Q: The target is osmotically inducible protein OsmC from Candidatus Omnitrophota: MNNLTVAYQGGIKFEAMAGKHNLTIDLPPEKGGTDAGMAPPDLFVASLGSCIGVYVVRYCQNAKIDAEGCVISLDWRLSDDKKSIAAVEVKVRLPKADPGPRARAILEAARSCLIHNTLHGGLNVDITLESAR

The starting minibinder is: GREERLRRIEELKEEAIRYILENDVEEQDYNLIFLIAFDEVLLDAAREGADEEEVWREAHEAIREGRREIREIRRRQ

Computed backbone of the complex, before any changes:
Amino acid sequence: MNNLTVAYQGGIKFEAMAGKHNLTIDLPPEKGGTDAGMAPPDLFVASLGSCIGVYVVRYCQNAKIDAEGCVISLDWRLSDDKKSIAAVEVKVRLPKADPGPRARAILEAARSCLIHNTLHGGLNVDITLESAR
Amino acid sequence: GREERLRRIEELKEEAIRYILENDVEEQDYNLIFLIAFDEVLLDAAREGADEEEVWREAHEAIREGRREIREIRRRQ
């Protein structure tokens, strides 16, 4: 069982805390924020990108492929009704290596990551309200 | 050929299972460990011009079998 809190900080800002680590979440001014931190959609996509990156780099290190300078680039778009993220396109760049015949294996490693698997399966989200009264 | 490749995959699968159990690897990382273990046999198959779809079907089948073996072993604990 894992715990994470997201606590309101005034305005439309939030602080996410997991163990001893934290980050600030905010919105751009056109949405009522002060641009003091990454917005939720970008944070969601960043979690996928970093998860992919961890798996790709681990594979490369064990296969003796130089992963230095690896960049995971993500492009995403909203659904037609603008109420959800419809698609994320991911590019893995390895500037110090030519994967050659290992290219397929690197992509398989990327697809093995926890976040990718979560998005591919059903995620149950249960929301409840706990009031002071 | 294919027979030799399947024999090597089977041996590497068993080595990966031992590694996973000995190092208490978490289940979300099983597939990565199998992919690492299969690296050289998959590379050899590509260099020999083996059919990529067939080879990866074989690898994914071995991963599924390996995951089932690990679950069986851990349930008996």

A: All structures and binding effects here are computed estimates that experiments would have to confirm.

Q: Is the binder's L32I mutation predicted to weaken binding relative to the starting sequence?

A: No, it is expected to bind about as well. Leu32, on the binder's second helix, lies against the target's Tyr55, Arg58 and Tyr59. Isoleucine keeps Tyr55 and trades the other two for Ala109, apparently an even exchange. The parent sequence stays unchanged.

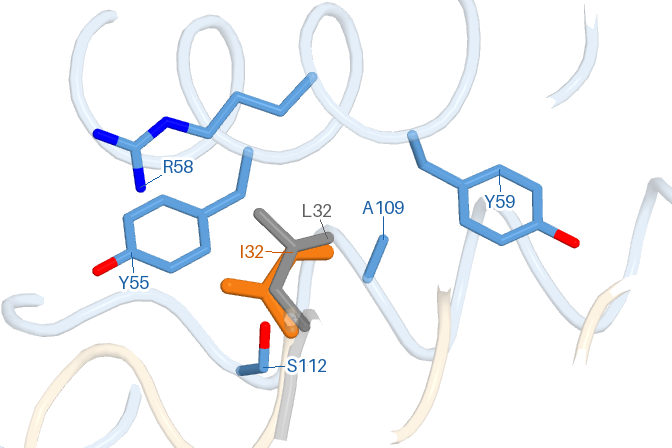
L32I beside target Tyr55, Arg58, Tyr59 and Ala109, with the old side chain gray, the new one orange and target residues blue. These views use one predicted model apiece and draw its polar contacts as dashes; some don't hold up in repeat predictions, and the text doesn't count them.

Q: Would I36H be expected to bind less well than the parent sequence?

A: Yes, weaker binding is predicted. Ile36, a turn further along, rests on the target's Tyr59 and Asn62. Histidine touches both and adds a hydrogen bond to Asn62, but a polar ring may suit this spot less than a hydrophobic chain. Ile36 stays.

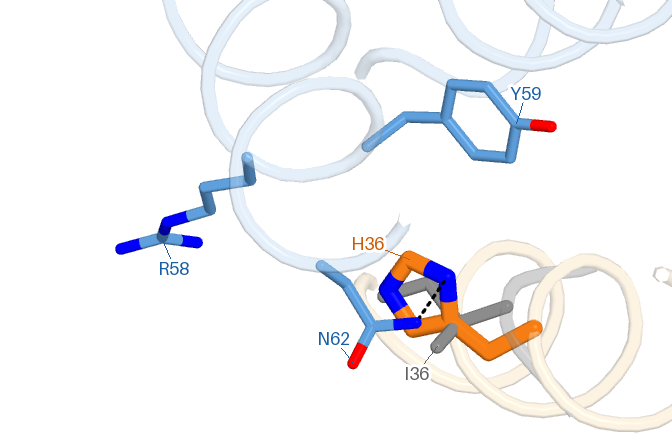
I36H with target Arg58, Tyr59 and Asn62.

Q: What's D39Y likely to do to binding?

A: Likely diminish it greatly, so it is dropped. The binder's Asp39 hydrogen-bonds to the target's Tyr59 and forms a salt bridge with Arg102. Tyrosine is bulky and uncharged, and with it the binder has no reliably predicted placement.

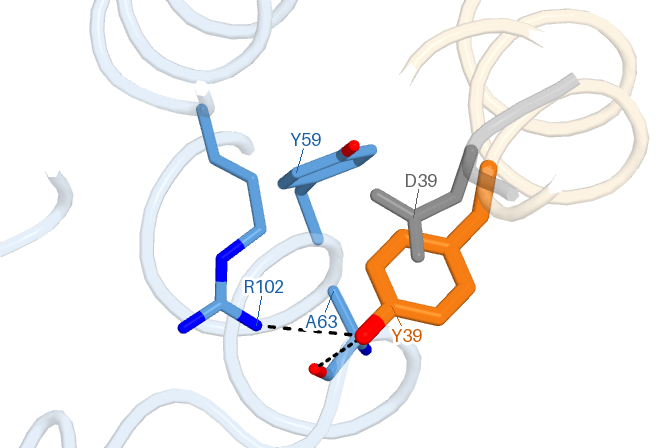
D39Y with target Tyr59, Ala63 and Arg102.

Q: Summarise the predicted binding consequence of D29Y.

A: Enhanced binding is expected. Asp29, on the second helix, makes a hydrogen bond to the target's Tyr55 and a salt bridge with Arg58. Tyrosine instead lies against both, and the binder's Gln28 gains contact with target Leu114. Covering these side chains with a ring seems worth more than the polar links. This design becomes the parent sequence.

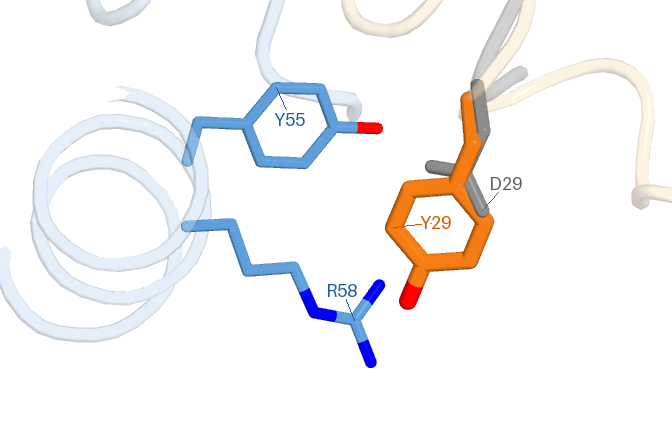
D29Y with target Tyr55 and Arg58.

Q: Is W56F predicted to bind less well than that parent sequence?

A: No, it is predicted to bind better. On the binder's third helix, either ring meets the target's Arg104, Ala105 and Glu108. The smaller phenylalanine may let the helices settle more snugly, since the binder's Ala46 now reaches Pro101 in a target loop. W56F is carried forward alongside D29Y.

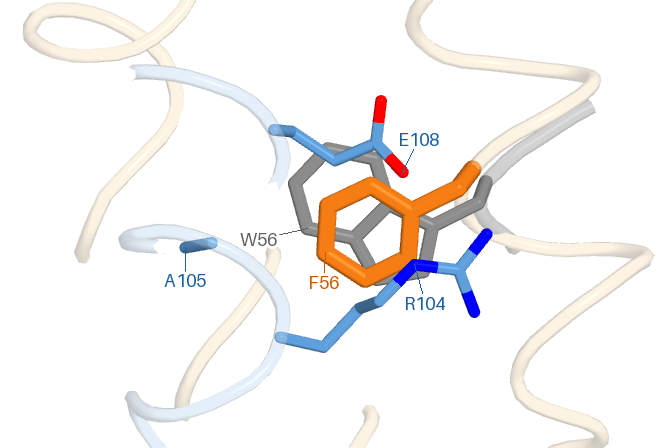
W56F with target Arg104, Ala105 and Glu108.

Q: Would F56L be expected to weaken binding?

A: Yes, a large drop is predicted. Leucine still touches the target's Arg104 and Glu108 but misses Ala105, and the binder's Leu35 loses target Tyr59. Leucine probably fills too little of the space, so Phe56 stays.

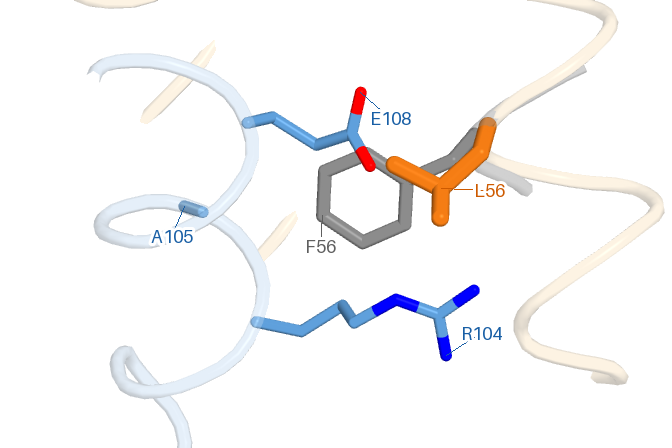
F56L with target Arg104, Ala105 and Glu108.

Q: What's L43E likely to do?

A: It is expected to reduce binding sharply. Leu43, on the second helix, nestles against the target's Pro101 and Arg102. Glutamate forms a salt bridge with Arg102 but gives up that packing, and the binder's Leu35 again loses Tyr59. Nonpolar contact appears to matter more here than charge pairing, and leucine is retained.

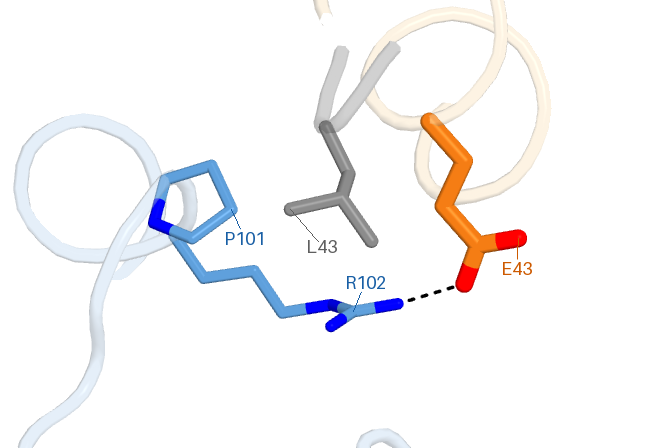
L43E with target Pro101 and Arg102.

Q: Summarise the expected effect of L32Y.

A: Reduced binding is predicted, so it is set aside. Tyrosine keeps leucine's three partners and adds a hydrogen bond to the backbone of target Arg58. However, the binder's Tyr29 loses Arg58 and its Leu35 loses Tyr59, suggesting that the larger ring displaces its neighbours.

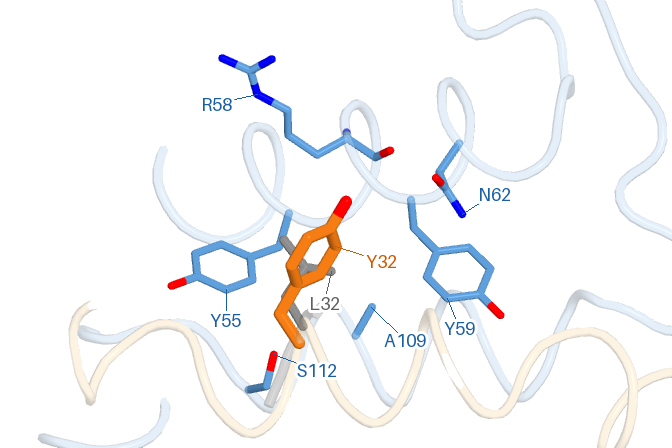
L32Y with target Tyr55, Arg58, Tyr59 and Asn62.

Q: Is D39L predicted to bind less well than the parent sequence?

A: Yes, the computed loss is large. Leucine is close to aspartate in size, yet can make neither the hydrogen bond to target Tyr59 nor the salt bridge with Arg102. As with tyrosine, no dependable bound arrangement emerges, so bulk alone is an unlikely explanation. Asp39 stays.

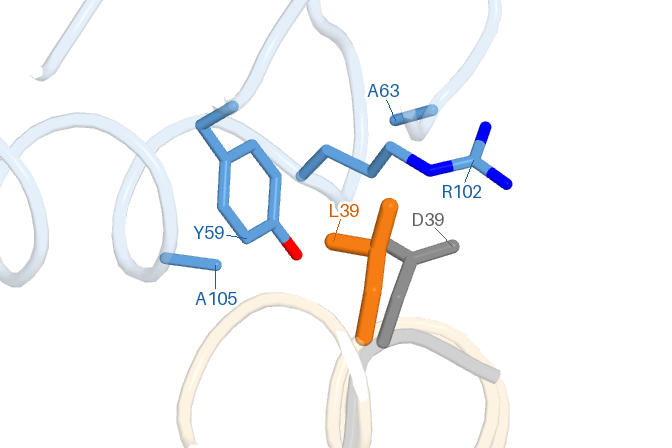
D39L, overlaid on the parent sequence's pose, with target Tyr59, Ala63, Arg102 and Ala105.

Q: Would one expect L32W to weaken binding?

A: Yes, a large loss is expected. Tryptophan touches the target's Tyr55 and Arg58 and hydrogen-bonds to the Tyr55 backbone, but loses Tyr59. The binder's Tyr29 also parts from Arg58, and its Leu35 from Tyr59 and Ala109. Crowding seems to grow with ring size, and Leu32 remains.

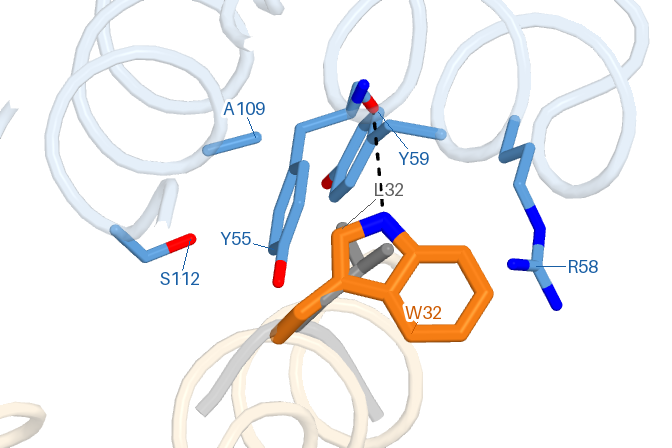
L32W with target Tyr55, Arg58, Tyr59 and Ala109.

Q: What's the likely effect of Q28V?

A: Much weaker binding is predicted, so Gln28 is kept. Valine preserves this second-helix position's contact with target Leu114, but the backbone hydrogen bond to Tyr55 disappears. The binder's Asn31 and Leu42 gain contacts, while Tyr29, Asp39 and Leu43 each lose one. Valine's branching next to the backbone may shift the helix.

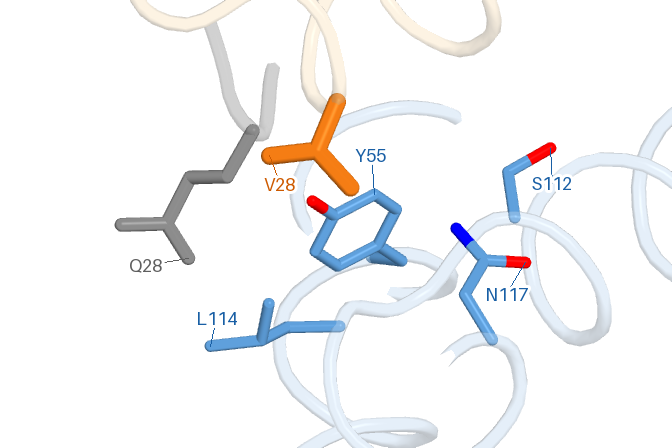
Q28V with target Tyr55, Ser112 and Leu114.

Q: Summarise what D39N is predicted to do.

A: It reduces modelled binding. Asparagine keeps the hydrogen bond to target Tyr59 and touches Ala63, but loses the Arg102 salt bridge and aspartate's packing against both partners. The binder's Leu35 also loses Tyr59. With shape nearly unchanged, the missing charge is the probable cause. Asp39 stays.

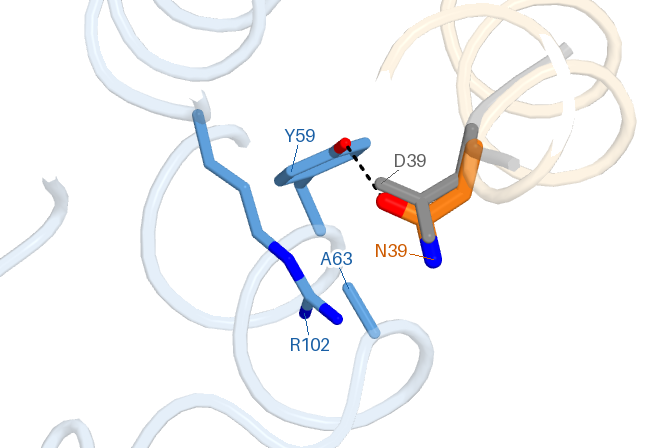
D39N with target Tyr59, Ala63 and Arg102.

Q: Is E53D expected to bind less well than the parent sequence?

A: No, the prediction is about the same. Either acid on the third helix forms a salt bridge with target Arg104, so length seems to matter little. The mutation is not carried forward.

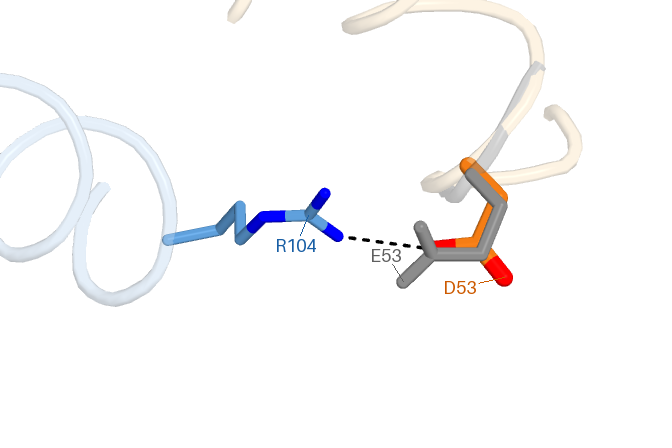
E53D with target Arg104.

Q: Would Q28S be expected to weaken binding?

A: No, comparable binding is expected. Serine keeps the contact with target Leu114 and, unlike valine, the backbone hydrogen bond to Tyr55. A long side chain appears unnecessary provided that bond survives. The parent sequence keeps Gln28.

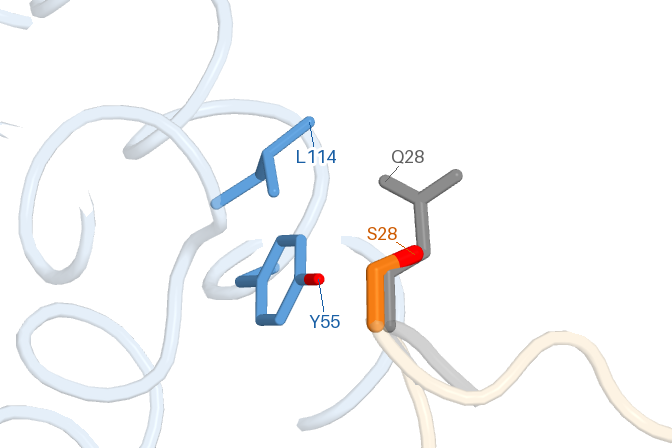
Q28S with target Tyr55 and Leu114.

Q: What's N31Y likely to do to binding?

A: Likely diminish it greatly. Asn31, on the second helix, only grazes target Ser112. Tyrosine presses against Ser112 and Glu108, hydrogen-bonding to the latter, and the binder's Leu42 reaches Arg102. But Gln28 loses its bond to target Tyr55, Tyr29 loses Arg58, and Asp39 no longer nestles against Tyr59. The ring may wedge the helix out of position, and it is discarded.

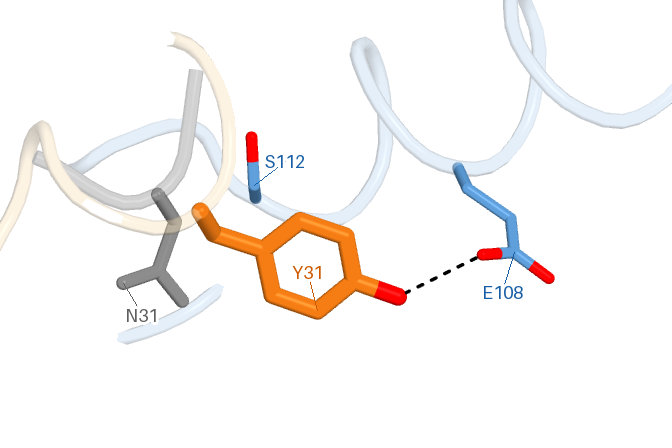
N31Y with target Glu108 and Ser112.

Q: Summarise the computed consequence of I36M.

A: Enhanced binding is predicted. Methionine keeps isoleucine's contacts with target Tyr59 and Asn62 and adds a backbone hydrogen bond to Asn62. Histidine also bonded to Asn62, so the advantage may lie in a flexible, nonpolar chain that fits the surface. I36M joins the parent sequence.

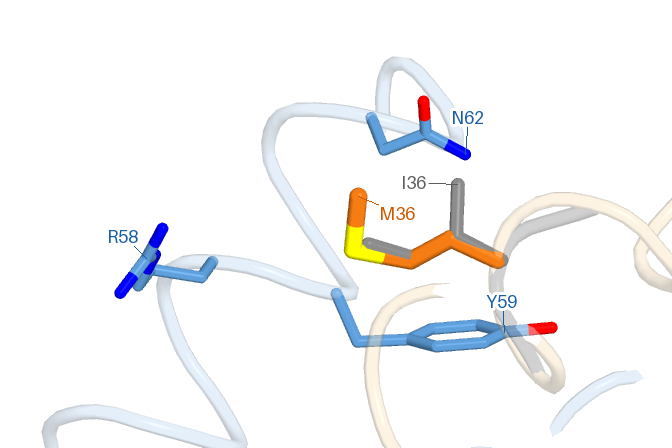
I36M with target Arg58, Tyr59 and Asn62.

Q: Is Y29I predicted to bind less well than this parent sequence?

A: Yes, the modelled drop is steep. Isoleucine hardly reaches target Tyr55 and misses Arg58. The binder's Leu42 gains Arg102, but Gln28 loses its bond to Tyr55, and Leu32 and Asp39 lose packing against Tyr59. Hydrophobicity alone seems insufficient without the ring's reach, so Tyr29 stays.

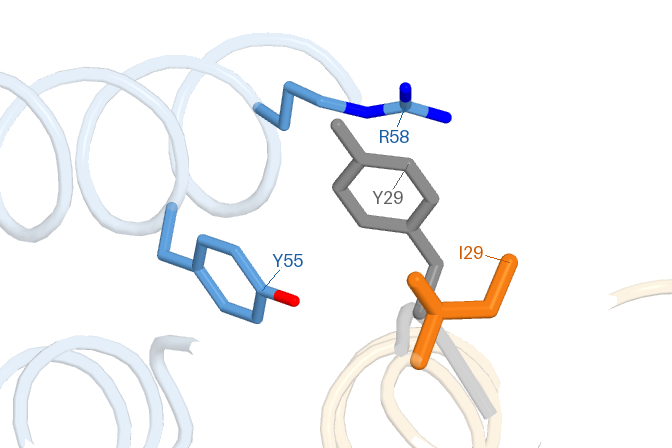
Y29I with target Tyr55 and Arg58.

Q: Would one expect E69R to weaken binding?

A: No, similar binding is expected. Neither residue at this third-helix position makes lasting contact with the target, which probably explains why reversing the charge matters so little. Glu69 is retained.

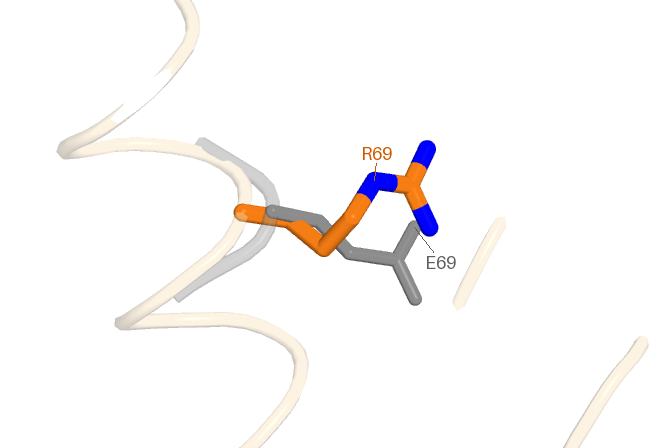
E69R, with no target residue near enough to be drawn.

Q: What's F56W likely to do?

A: It is predicted to weaken binding severely. The restored tryptophan meets the same target residues, Arg104, Ala105 and Glu108, and the binder's Leu42 and His60 gain packing. Yet Tyr29 loses target Arg58, Asp39 loses packing against Tyr59, and Leu43 loses Pro101. The bigger ring may tilt the binder, so Phe56 stays.

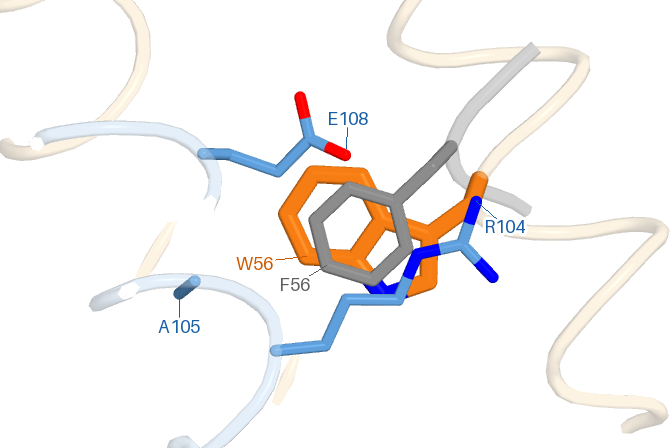
F56W with target Arg104, Ala105 and Glu108.

Q: Which design is best overall?

A: The one combining D29Y, W56F and I36M, confidently modelled and predicted to bind far better than the start: GREERLRRIEELKEEAIRYILENDVEEQYYNLIFLMAFDEVLLDAAREGADEEEVFREAHEAIREGRREIREIRRRQ

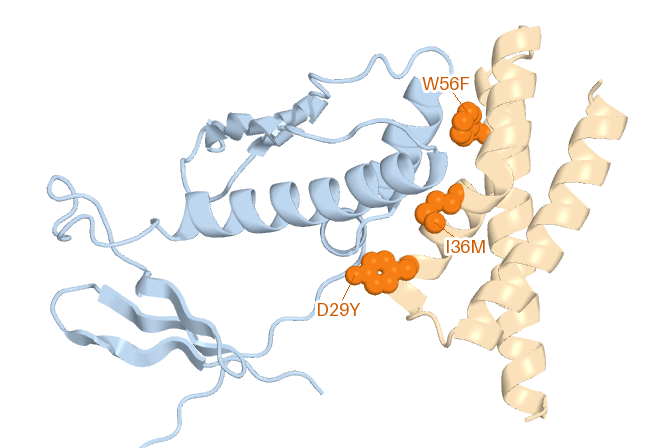
The final complex, with the target pale blue, the binder pale orange and side chains that differ from the start as orange spheres.

Q: What does this target want from a binder?

A: The predictions favor well-fitted packing along the binder's second helix: tyrosine at 29 over target Tyr55 and Arg58, leucine or isoleucine at 32, methionine at 36 against Tyr59 and Asn62, and leucine at 43 against Pro101 and Arg102. Leu35, never mutated, touches target Tyr59, Glu108 and Ala109. Aspartate at 39 is the preferred polar anchor to Tyr59 and Arg102, while glutamine or serine at 28 preserves the backbone bond to Tyr55.

On the third helix, they favor phenylalanine at 56 over both tryptophan and leucine. Acids at 52 and 53 pair with target Arg104, and His60 hydrogen-bonds to Glu108.

They disfavor large rings at 31 and 32, valine at 28, isoleucine at 29, histidine at 36, glutamate at 43 and loss of the charge at 39. A new hydrogen bond or salt bridge tends not to pay when it costs the surrounding packing.